Designing a nanobody against S-adenosylmethionine tRNA ribosyltransferase

The target is a bacterial S-adenosylmethionine tRNA ribosyltransferase, or possibly one domain of it.

Target sequence: MGTLEDMVIAACVLEMARERGPGKTLCPSEVARRLDPEDWEPLMPRVRLAAAKLAAERKVRVTQQGVEVDPLLVSGPFRIGVVAAE

Starting nanobody: QVQLQESGGGLVQAGGSLTLSCAVSGLTFSRYNMGWFRQAPGKEREFVAAIDRIGDTTYYTDSVKGRFTISRDNAKNTVFLQMNSLKPEDTAVYYCAAFRILRRPGPDGSGVEFYWGQGTQVTVSS

Structure prediction before any mutation:
């Protein structure tokens, strides 16, 4: 059994964004709870970082109040969604 | 039963190349993310590379970016690791892994299911 790795967290962010589908979003706590519902809060900084890295690679879209933001530069809650097709 | 069988390891000079393969049976391959991990003597196992279920997204640890390429062939139930510009610090046992994000946590409370191969030795001499 392996340790929960950062790339597993990133895979979860991406899969959950895809499950949610276009035009819908999820928050980082939903990812953390999916991975470890009994001890999810310590995962939050790692989930936020994974979302930021995926957004920098244009694999997900991170928004606040519907506006795309850089999650490393903003404070407060943000949403994660798929990158819109056309 | 699930089997992950690595091959392609061996001894190579620094600067050389190897291709690792992992043949997978006993699971629905297209439902699993695939990865490579490695463990050097006296060290903990570390992540090397991963590729998502459909092959659209790849992940690499920083020390291998630009040198290693992960790929998969879902028709052949096989994942590959192309290793170029090998360095002595790449010496390790390389493990293939299959994992998926569970819809509900498993019996151990984890949201992730993992299967592991037996490992193949890669030795890079200077």
């Amino acid at each position: 059994m392996g340790t929960l790795e950062d790339m597993v967290i990133a895979a979860c962010v991406l899969e959950m964004a895809r499950e949610r589908g276009p035009g819908k979003t999820l928050c980082p706590s939903e990812v953390a709870r999916r991975l470890d519902p009994e001890d999810w809060e310590p995962l939050m900084p790692r989930v936020r970082l994974a979302a930021a890295k995926l957004a920098a690679e244009r694999k997900v879209r991170v928004t606040q109040q519907g506006v795309e933001v850089d999650p490393l530069l903003v404070s407060g809650p943000f949403r994660i969604g798929v990158v819109a097709a056309e | 039963q699930v089997q992950l069988q690595e091959s392609g390891g061996g001894l190579v000079q620094a600067g050389g190349s190897l291709t690792l393969s992992c043949a997978v049976s006993g699971l629905t391959f297209s439902r699993y993310n695939m990865g490579w991990f490695r463990q050097a003597p006296g060290k903990e196992r570390e992540f090397v590379a991963a590729i998502d279920r459909i092959g659209d997204t790849t992940y690499y640890t920083d020390s291998v970016k630009g040198r290693f390429t992960i790929s998969r062939d879902n028709a052949k139930n096989t994942v590959f690791l192309q290793m170029n510009s090998l360095k002595p610090e790449d010496t390790a046992v390389y493990y293939c892994a299959a994992f998926r994000i569970l819809r509900r946590p498993g019996p151990d409370g984890s949201g992730v299911e993992f299967y592991w191969g037996q490992g193949t030795q890669v030795t890079v001499s200077s």

The site is mostly helical. The target offers a nonpolar patch around Met7, Val8, Ala10, Ala11, Cys12 and Leu14, charged residues including Glu15, Arg18, Glu19 and Lys59, and a stretch from Arg34 to Pro37 where a helix runs into a loop. Numbering is sequential along each chain and follows no antibody scheme.

All structures and mutation effects here are computational predictions, not measurements. Each candidate is made from the running best, initially the starting nanobody, and compared with it.

1. What is the predicted effect of D56L+L102E on binding? It is greatly reduced. In the starting binder, Asp56 of CDR2 grazes the target's Arg18, and Leu102 of CDR3 makes a backbone hydrogen bond to the target's Arg34. The candidate has no reliable pose, so contacts cannot show which mutation does the harm.

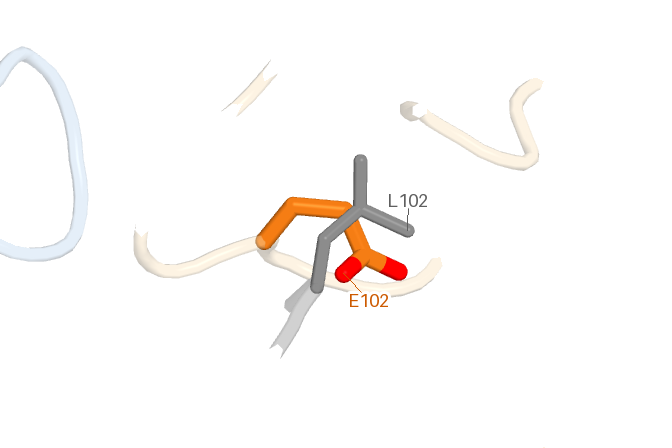
L102E is shown with the candidate laid onto the earlier pose, the old side chain gray and the new one orange; target residues, blue in close-ups, are too distant to be drawn here. The close-ups each come from a single predicted structure, whose polar contacts are dashed; the discussion ignores those that don't recur across predictions.

2. Could R103Q+S110Y boost predicted binding? Yes, it likely does, and the candidate becomes the running best. In CDR3, Ser110 only brushes the target's Leu35, whereas Tyr110 rests against the target's Leu4 and Asp36. Binder position 103 stays peripheral, skimming the target's Arg34 and now Glu19. The larger ring plausibly adds useful packing, but this pair alone cannot assign the credit. Both mutations carry forward.

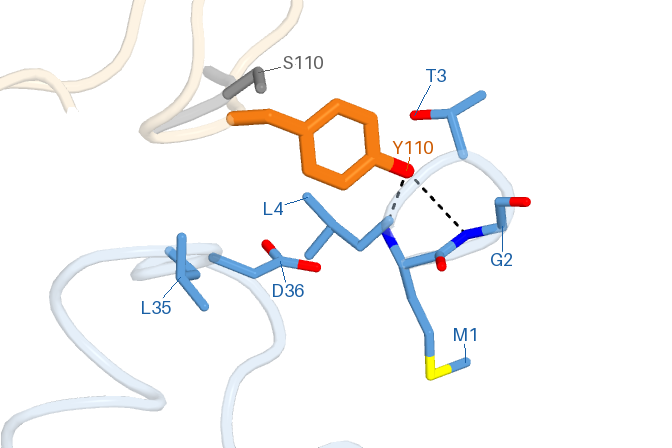
S110Y is shown with target residues including Leu4, Leu35 and Asp36.

3. Should we expect I101P to bind worse than the running best? Yes, far worse. The binder's Ile101, in CDR3, lies against the target's Cys12, Glu15 and Arg34. Proline loses the Arg34 contact, and the hydrogen bond from the binder's Asn33 to Glu15 also goes, although other contacts form. Proline may both shorten the side chain's reach and constrain the loop awkwardly.

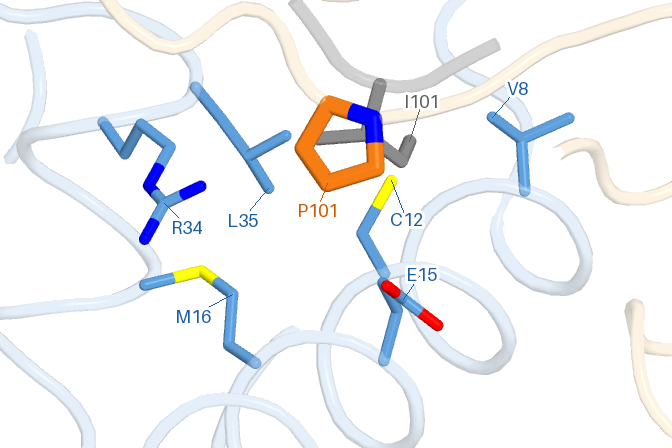
I101P is shown with target residues including Cys12, Glu15 and Arg34.

4. How does Y110D change modelled binding? It weakens it sharply. The binder's Tyr110 packing against the target's Leu4 and Asp36 gives way to a glancing contact with Leu35. Other binder residues pick up the target's Thr3 and Leu4 without making up the loss. Aspartate lacks the ring's broad surface, and its charge may be unwelcome near Asp36.

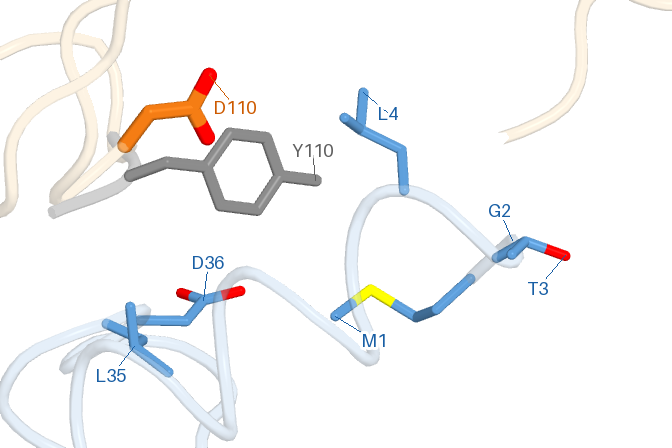
Y110D is shown with the target's Met1 to Leu4, Leu35 and Asp36.

5. Could Y110Q raise the predicted affinity? No, it likely lowers it. The binder's Gln110 only skims the target's Gly2 and Leu35, giving up the packing on Leu4 and Asp36. Since a neutral replacement also loses ground, though less than aspartate, the ring itself appears to matter.

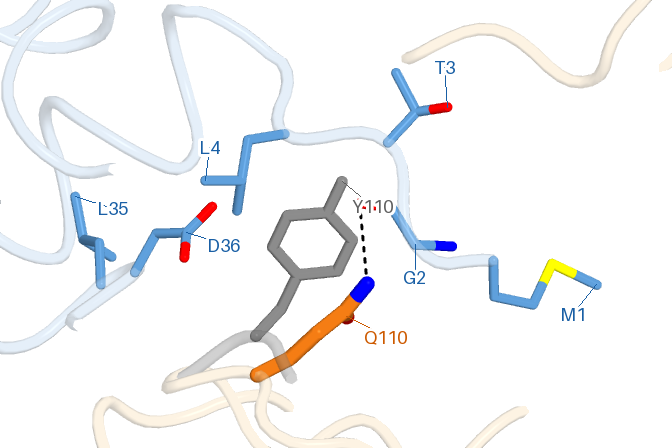
Y110Q is shown with target residues including Gly2, Leu4, Leu35 and Asp36.

6. Is F99Y+G111A expected to bind worse than the running best? Yes, much worse, with no dependable pose. Beforehand, Phe99 of CDR3 covers the target's Met7 and Val8, and the binder's Gly111 shares a backbone hydrogen bond with the target's Leu35. A hydroxyl might suit the nonpolar patch poorly, or a methyl might crowd the backbone pairing, but the effects cannot be separated.

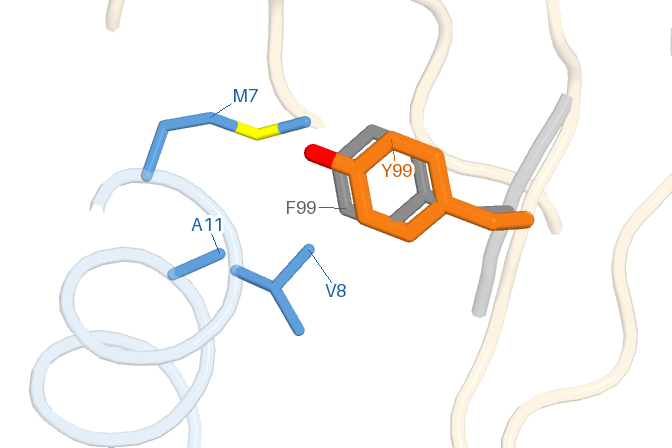
F99Y is shown with the candidate laid onto the earlier pose, beside the target's Met7, Val8 and Ala11.

7. What does L102K+Y110K do to computed binding? It reduces it. Binder position 102 makes only slight contact with the target's Arg34, both in the running best and as lysine. The binder's Lys110 trades the tyrosine's packing for a salt bridge to the target's Asp36. An exposed salt bridge competes with water and may not repay a lost ring, though L102K could share the blame.

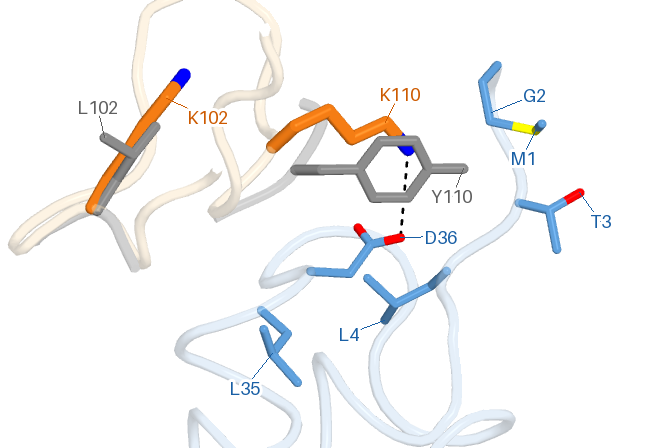
L102K+Y110K is shown with target residues including Leu4, Leu35 and Asp36.

8. Could P105G strengthen predicted binding? No, it likely weakens it greatly. Pro105 of CDR3 sits against the target's Pro37, while glycine hardly reaches Pro37 or Arg34. A new backbone hydrogen bond from the binder's Gln103 to Arg34 does not compensate. Proline probably supplies both a nonpolar surface and loop stiffness, and glycine offers neither.

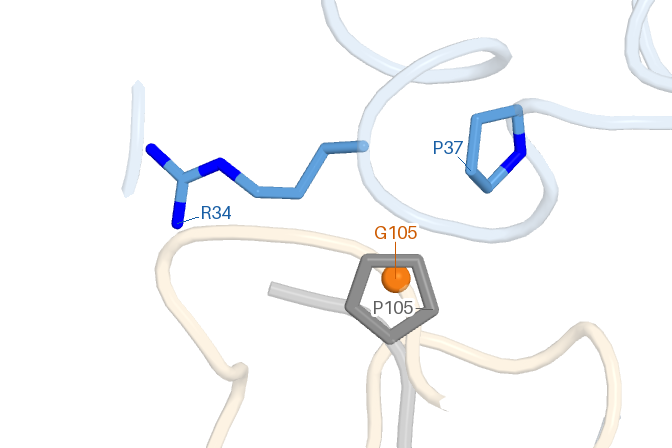
P105G is shown with the target's Arg34 and Pro37.

9. Should I101T bind less well than the running best in the model? Yes, far less well. The pose shifts, and binder position 101 leaves the target's Cys12, Glu15 and Arg34 for Met7. The binder's Phe37 and Val112 lose their packing on the target's Met7 and Val8, respectively. Threonine branches like isoleucine but is smaller and more polar, so branching alone seems insufficient.

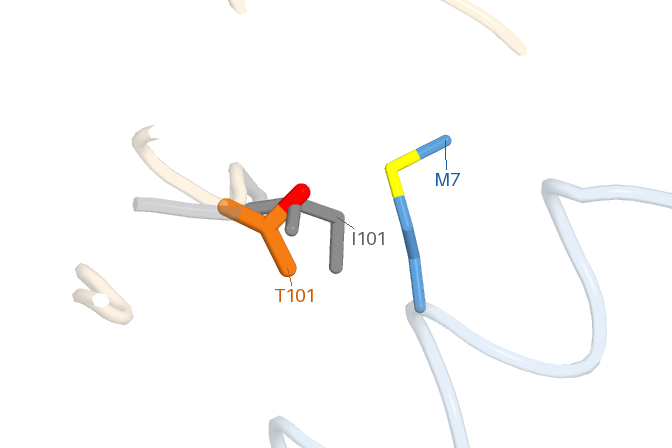
I101T is shown with the old binder laid onto the new pose, beside the target's Met7.

10. What is the predicted consequence of F99M+Y110G? Binding falls steeply, and the candidate cannot be placed with confidence. The binder gives up the Phe99 ring on the target's Met7 and Val8, and the Tyr110 ring on the target's Leu4 and Asp36. Either loss could contribute.

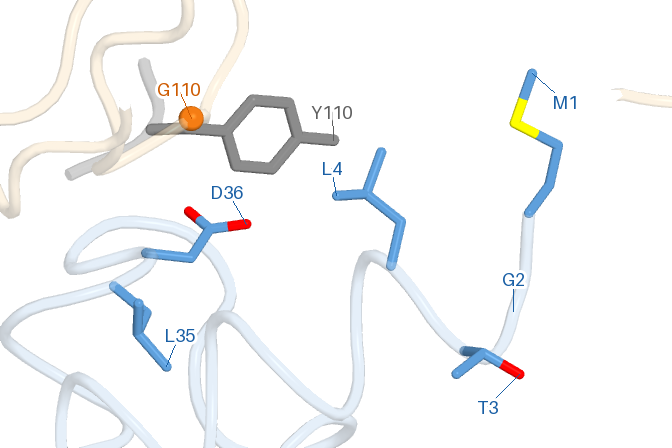
Y110G is shown with the target's Met1 to Leu4, Leu35 and Asp36.

11. Might P105V+Y110I improve modelled binding? No, it likely makes it far weaker. The binder's Val105 has no lasting contact where proline meets the target's Pro37, and its Ile110 leans on the target's Arg34 instead of Leu4 and Asp36. Both replacements are hydrophobic, which suggests that shape also matters at one or both positions.

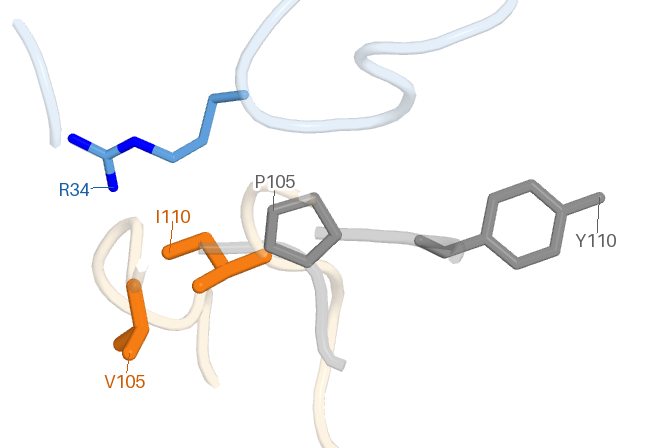
P105V+Y110I is shown with the old binder laid onto the new pose, beside the target's Arg34.

12. Would we expect G109R+Y110S to bind worse than the running best? Yes, worse. Gly109 of CDR3 lightly touches the target's Leu35, Asp36 and Pro37, and arginine merely grazes Pro37, forming no salt bridge. The binder's Ser110 only brushes the target's Met1 and Leu35. The decline fits the loss of tyrosine packing, although G109R may play a part.

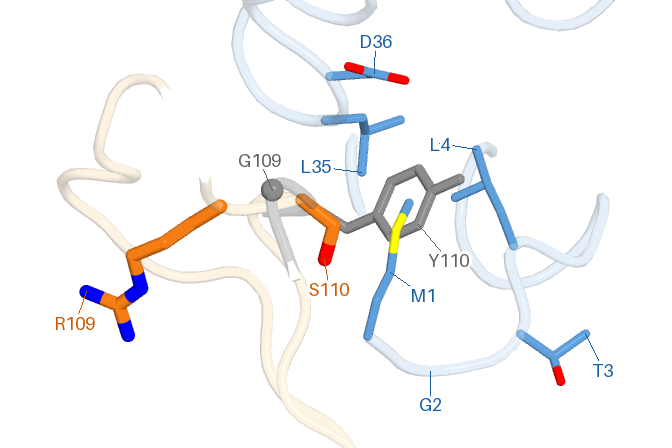
G109R+Y110S is shown with target residues including Met1, Leu35 and Asp36.

13. How does I101Y affect predicted binding? It reduces it greatly. The binder's Tyr101 lies against the target's Val8, Ala11, Cys12, Glu15 and Leu35 and hydrogen bonds to the backbone of Val8 and Cys12. Yet the Arg34 contact goes, the pose shifts, and the binder's Phe114 comes off Val8. The ring may be too bulky for the original fit, gaining local contacts at the expense of the wider interface.

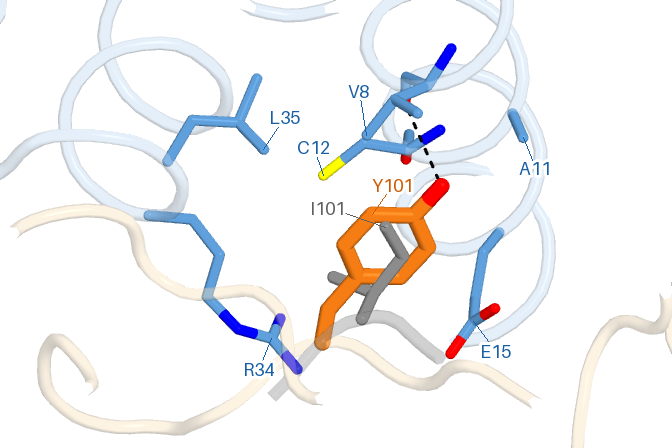
I101Y is shown with the target's Val8, Ala11, Cys12, Glu15, Arg34 and Leu35.

14. Could Y59W boost the computed affinity? Yes, it likely does, and the mutation joins the running best. In CDR2, Tyr59 rests on the target's Ala10, whereas Trp59 spans Met7, Ala10, Ala11 and Leu14. The larger ring probably covers this nonpolar helix face better. The binder also gains a salt bridge from its Asp56 to the target's Lys59, and its Ile54 and Phe99 settle on the target's Arg18 and Ala11, respectively. Its Asn33 loses the hydrogen bond to the target's Glu15.

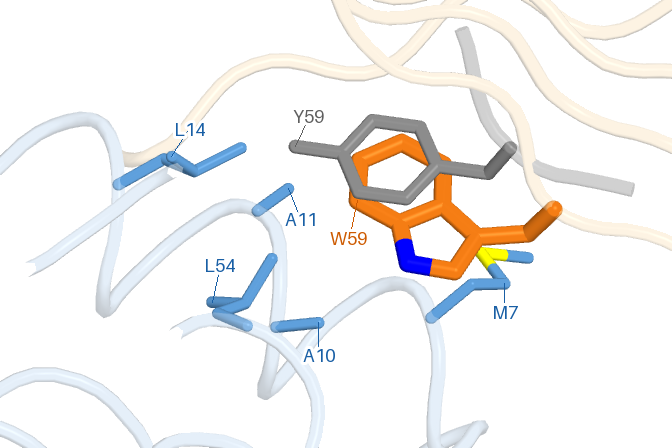
Y59W is shown with the target's Met7, Ala10, Ala11, Leu14 and Leu54.

15. Is A50G+F114P predicted to bind worse than the running best? Yes, it is. Ala50 of CDR2 nestles against the target's Met7, which glycine scarcely reaches. Phe114 of CDR3 covers the target's Val8, while proline holds no stable contact. The binder's Phe37 also leaves Met7, though its Asn33 regains the bond to the target's Glu15. Thinner nonpolar packing is a plausible cause, through either mutation or both.

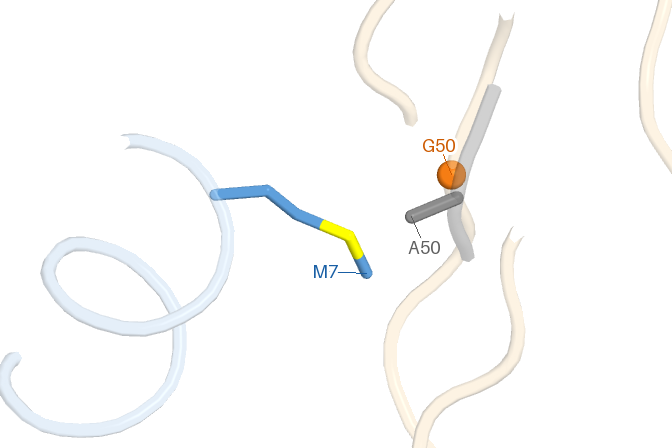
A50G is shown with the target's Met7.

16. What happens to modelled binding with F99M alone? It drops sharply. The binder's Phe99 now spans the target's Met7, Val8 and Ala11, but methionine keeps only Met7, and the binder's Phe37 loses that residue. New contacts from the binder's Asn33 and Arg53 to the target's Glu15 do not offset this. A flexible chain seems a poor substitute for the flat ring.

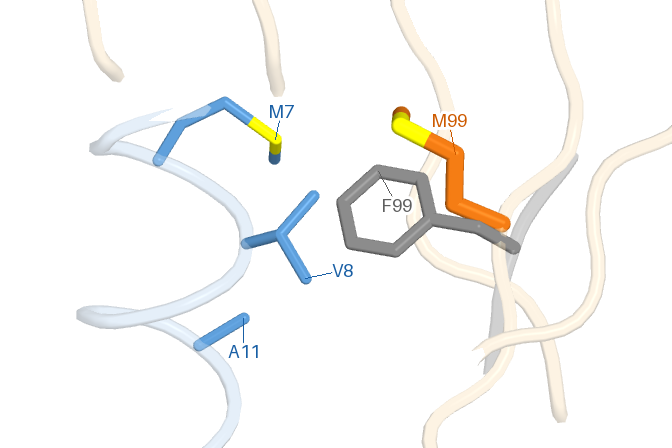
F99M is shown with the target's Met7, Val8 and Ala11.

17. Could D52R+G111N enhance predicted binding? No, it likely reduces it severely, and no trustworthy pose emerges. Asp52 of CDR2 forms a salt bridge with the target's Arg18, so arginine could turn attraction into repulsion. Replacing the binder's Gly111 could also disturb its backbone bond to the target's Leu35. Neither explanation is tested alone.

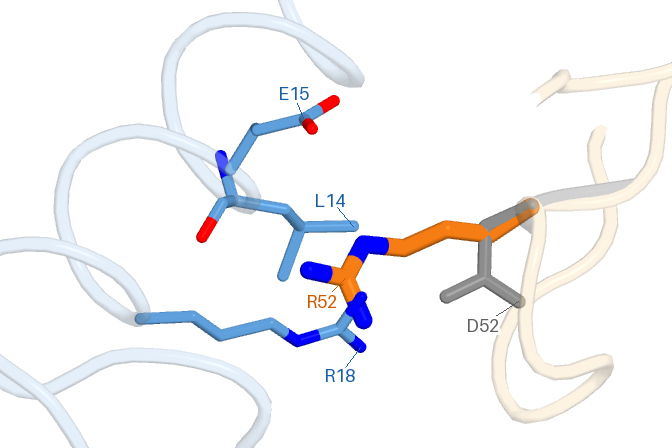
D52R is shown with the candidate laid onto the earlier pose, beside the target's Leu14, Glu15 and Arg18.

18. Should we expect W59V+I101S to bind worse than the running best? Yes, by a wide margin, and its placement is uncertain. Valine is probably too small to replace the binder's Trp59 along the target's helix, and serine lacks the nonpolar bulk that the binder's Ile101 sets against the target's Cys12, Glu15 and Arg34. The share due to each is unknown.

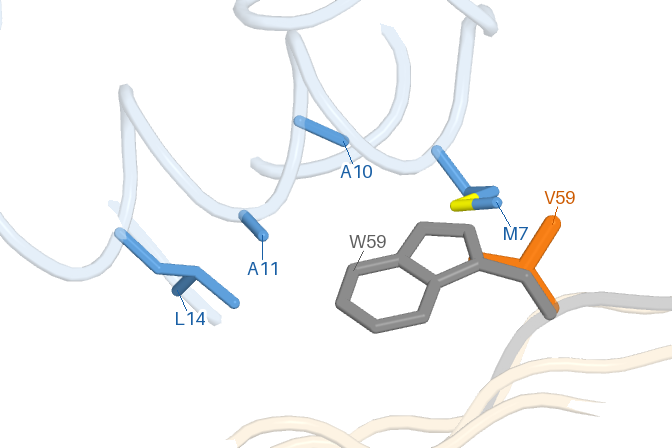
W59V is shown with the candidate laid onto the earlier pose, beside the target's Met7, Ala10, Ala11 and Leu14.

19. What is the computed effect of I101N on binding? It is greatly reduced. The binder adopts a different pose, with its Asn101 just grazing the target's Met7 and no longer meeting Cys12, Glu15 or Arg34. Asparagine is close to isoleucine in size but polar. Taken with proline, threonine and tyrosine, it suggests that this position needs both isoleucine's shape and its nonpolar character.

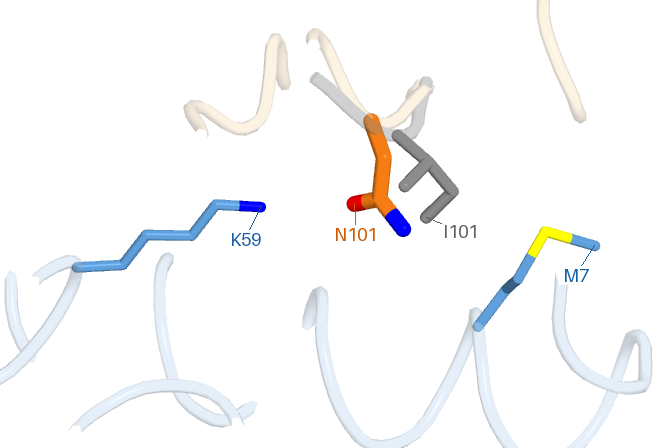
I101N is shown with the old binder laid onto the new pose, beside the target's Met7 and Lys59.

The best design overall is candidate 14, carrying Y59W+R103Q+S110Y. It is predicted to bind far better than the starting nanobody, and its interface is modelled with confidence.

Final sequence: QVQLQESGGGLVQAGGSLTLSCAVSGLTFSRYNMGWFRQAPGKEREFVAAIDRIGDTTWYTDSVKGRFTISRDNAKNTVFLQMNSLKPEDTAVYYCAAFRILQRPGPDGYGVEFYWGQGTQVTVSS

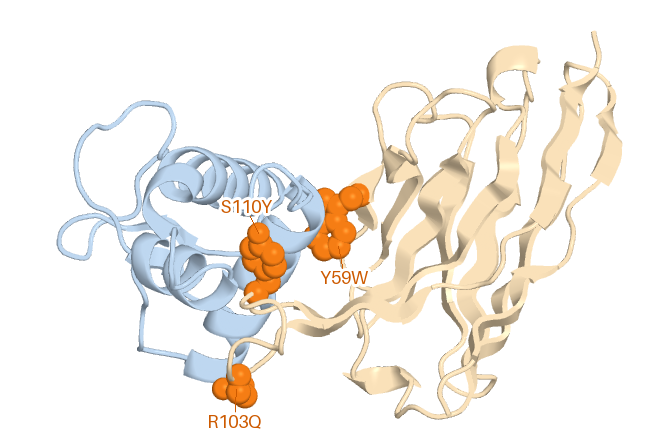
The whole final complex is shown with the target pale blue, the binder pale orange and the side chains that differ from the start as orange spheres.

So what does this target want from a binder? The predictions favor broad, well-fitted coverage of its nonpolar helix face. The binder's Trp59 and Phe99 supply aromatic rings there, while its Phe37, Phe47 and Ala50 meet the target's Met7, and its Val112 and Phe114 meet the target's Val8.

Elsewhere in CDR3, they favor isoleucine at 101, proline at 105 against the target's Pro37, and tyrosine at 110 between the target's N-terminus and Asp36. The final model also pairs the binder's Gly111 with the backbone of the target's Leu35. Polar links run from the binder's Asp52 and Asp56 to the target's Arg18, and likewise from Asp56 to Lys59, Arg53 to Glu15 and Gln103 to Glu19. None of these polar residues, nor Gly111, is mutated alone, so their individual worth is less certain.

The predictions argue against polar, bulky or proline replacements at binder position 101, removing the rings at 99 or 110, and glycine at 105. More tentatively, they discourage reversing the charge at 52 or adding a side chain at 111. In these models, a new hydrogen bond or salt bridge does not make up for losing well-fitted packing.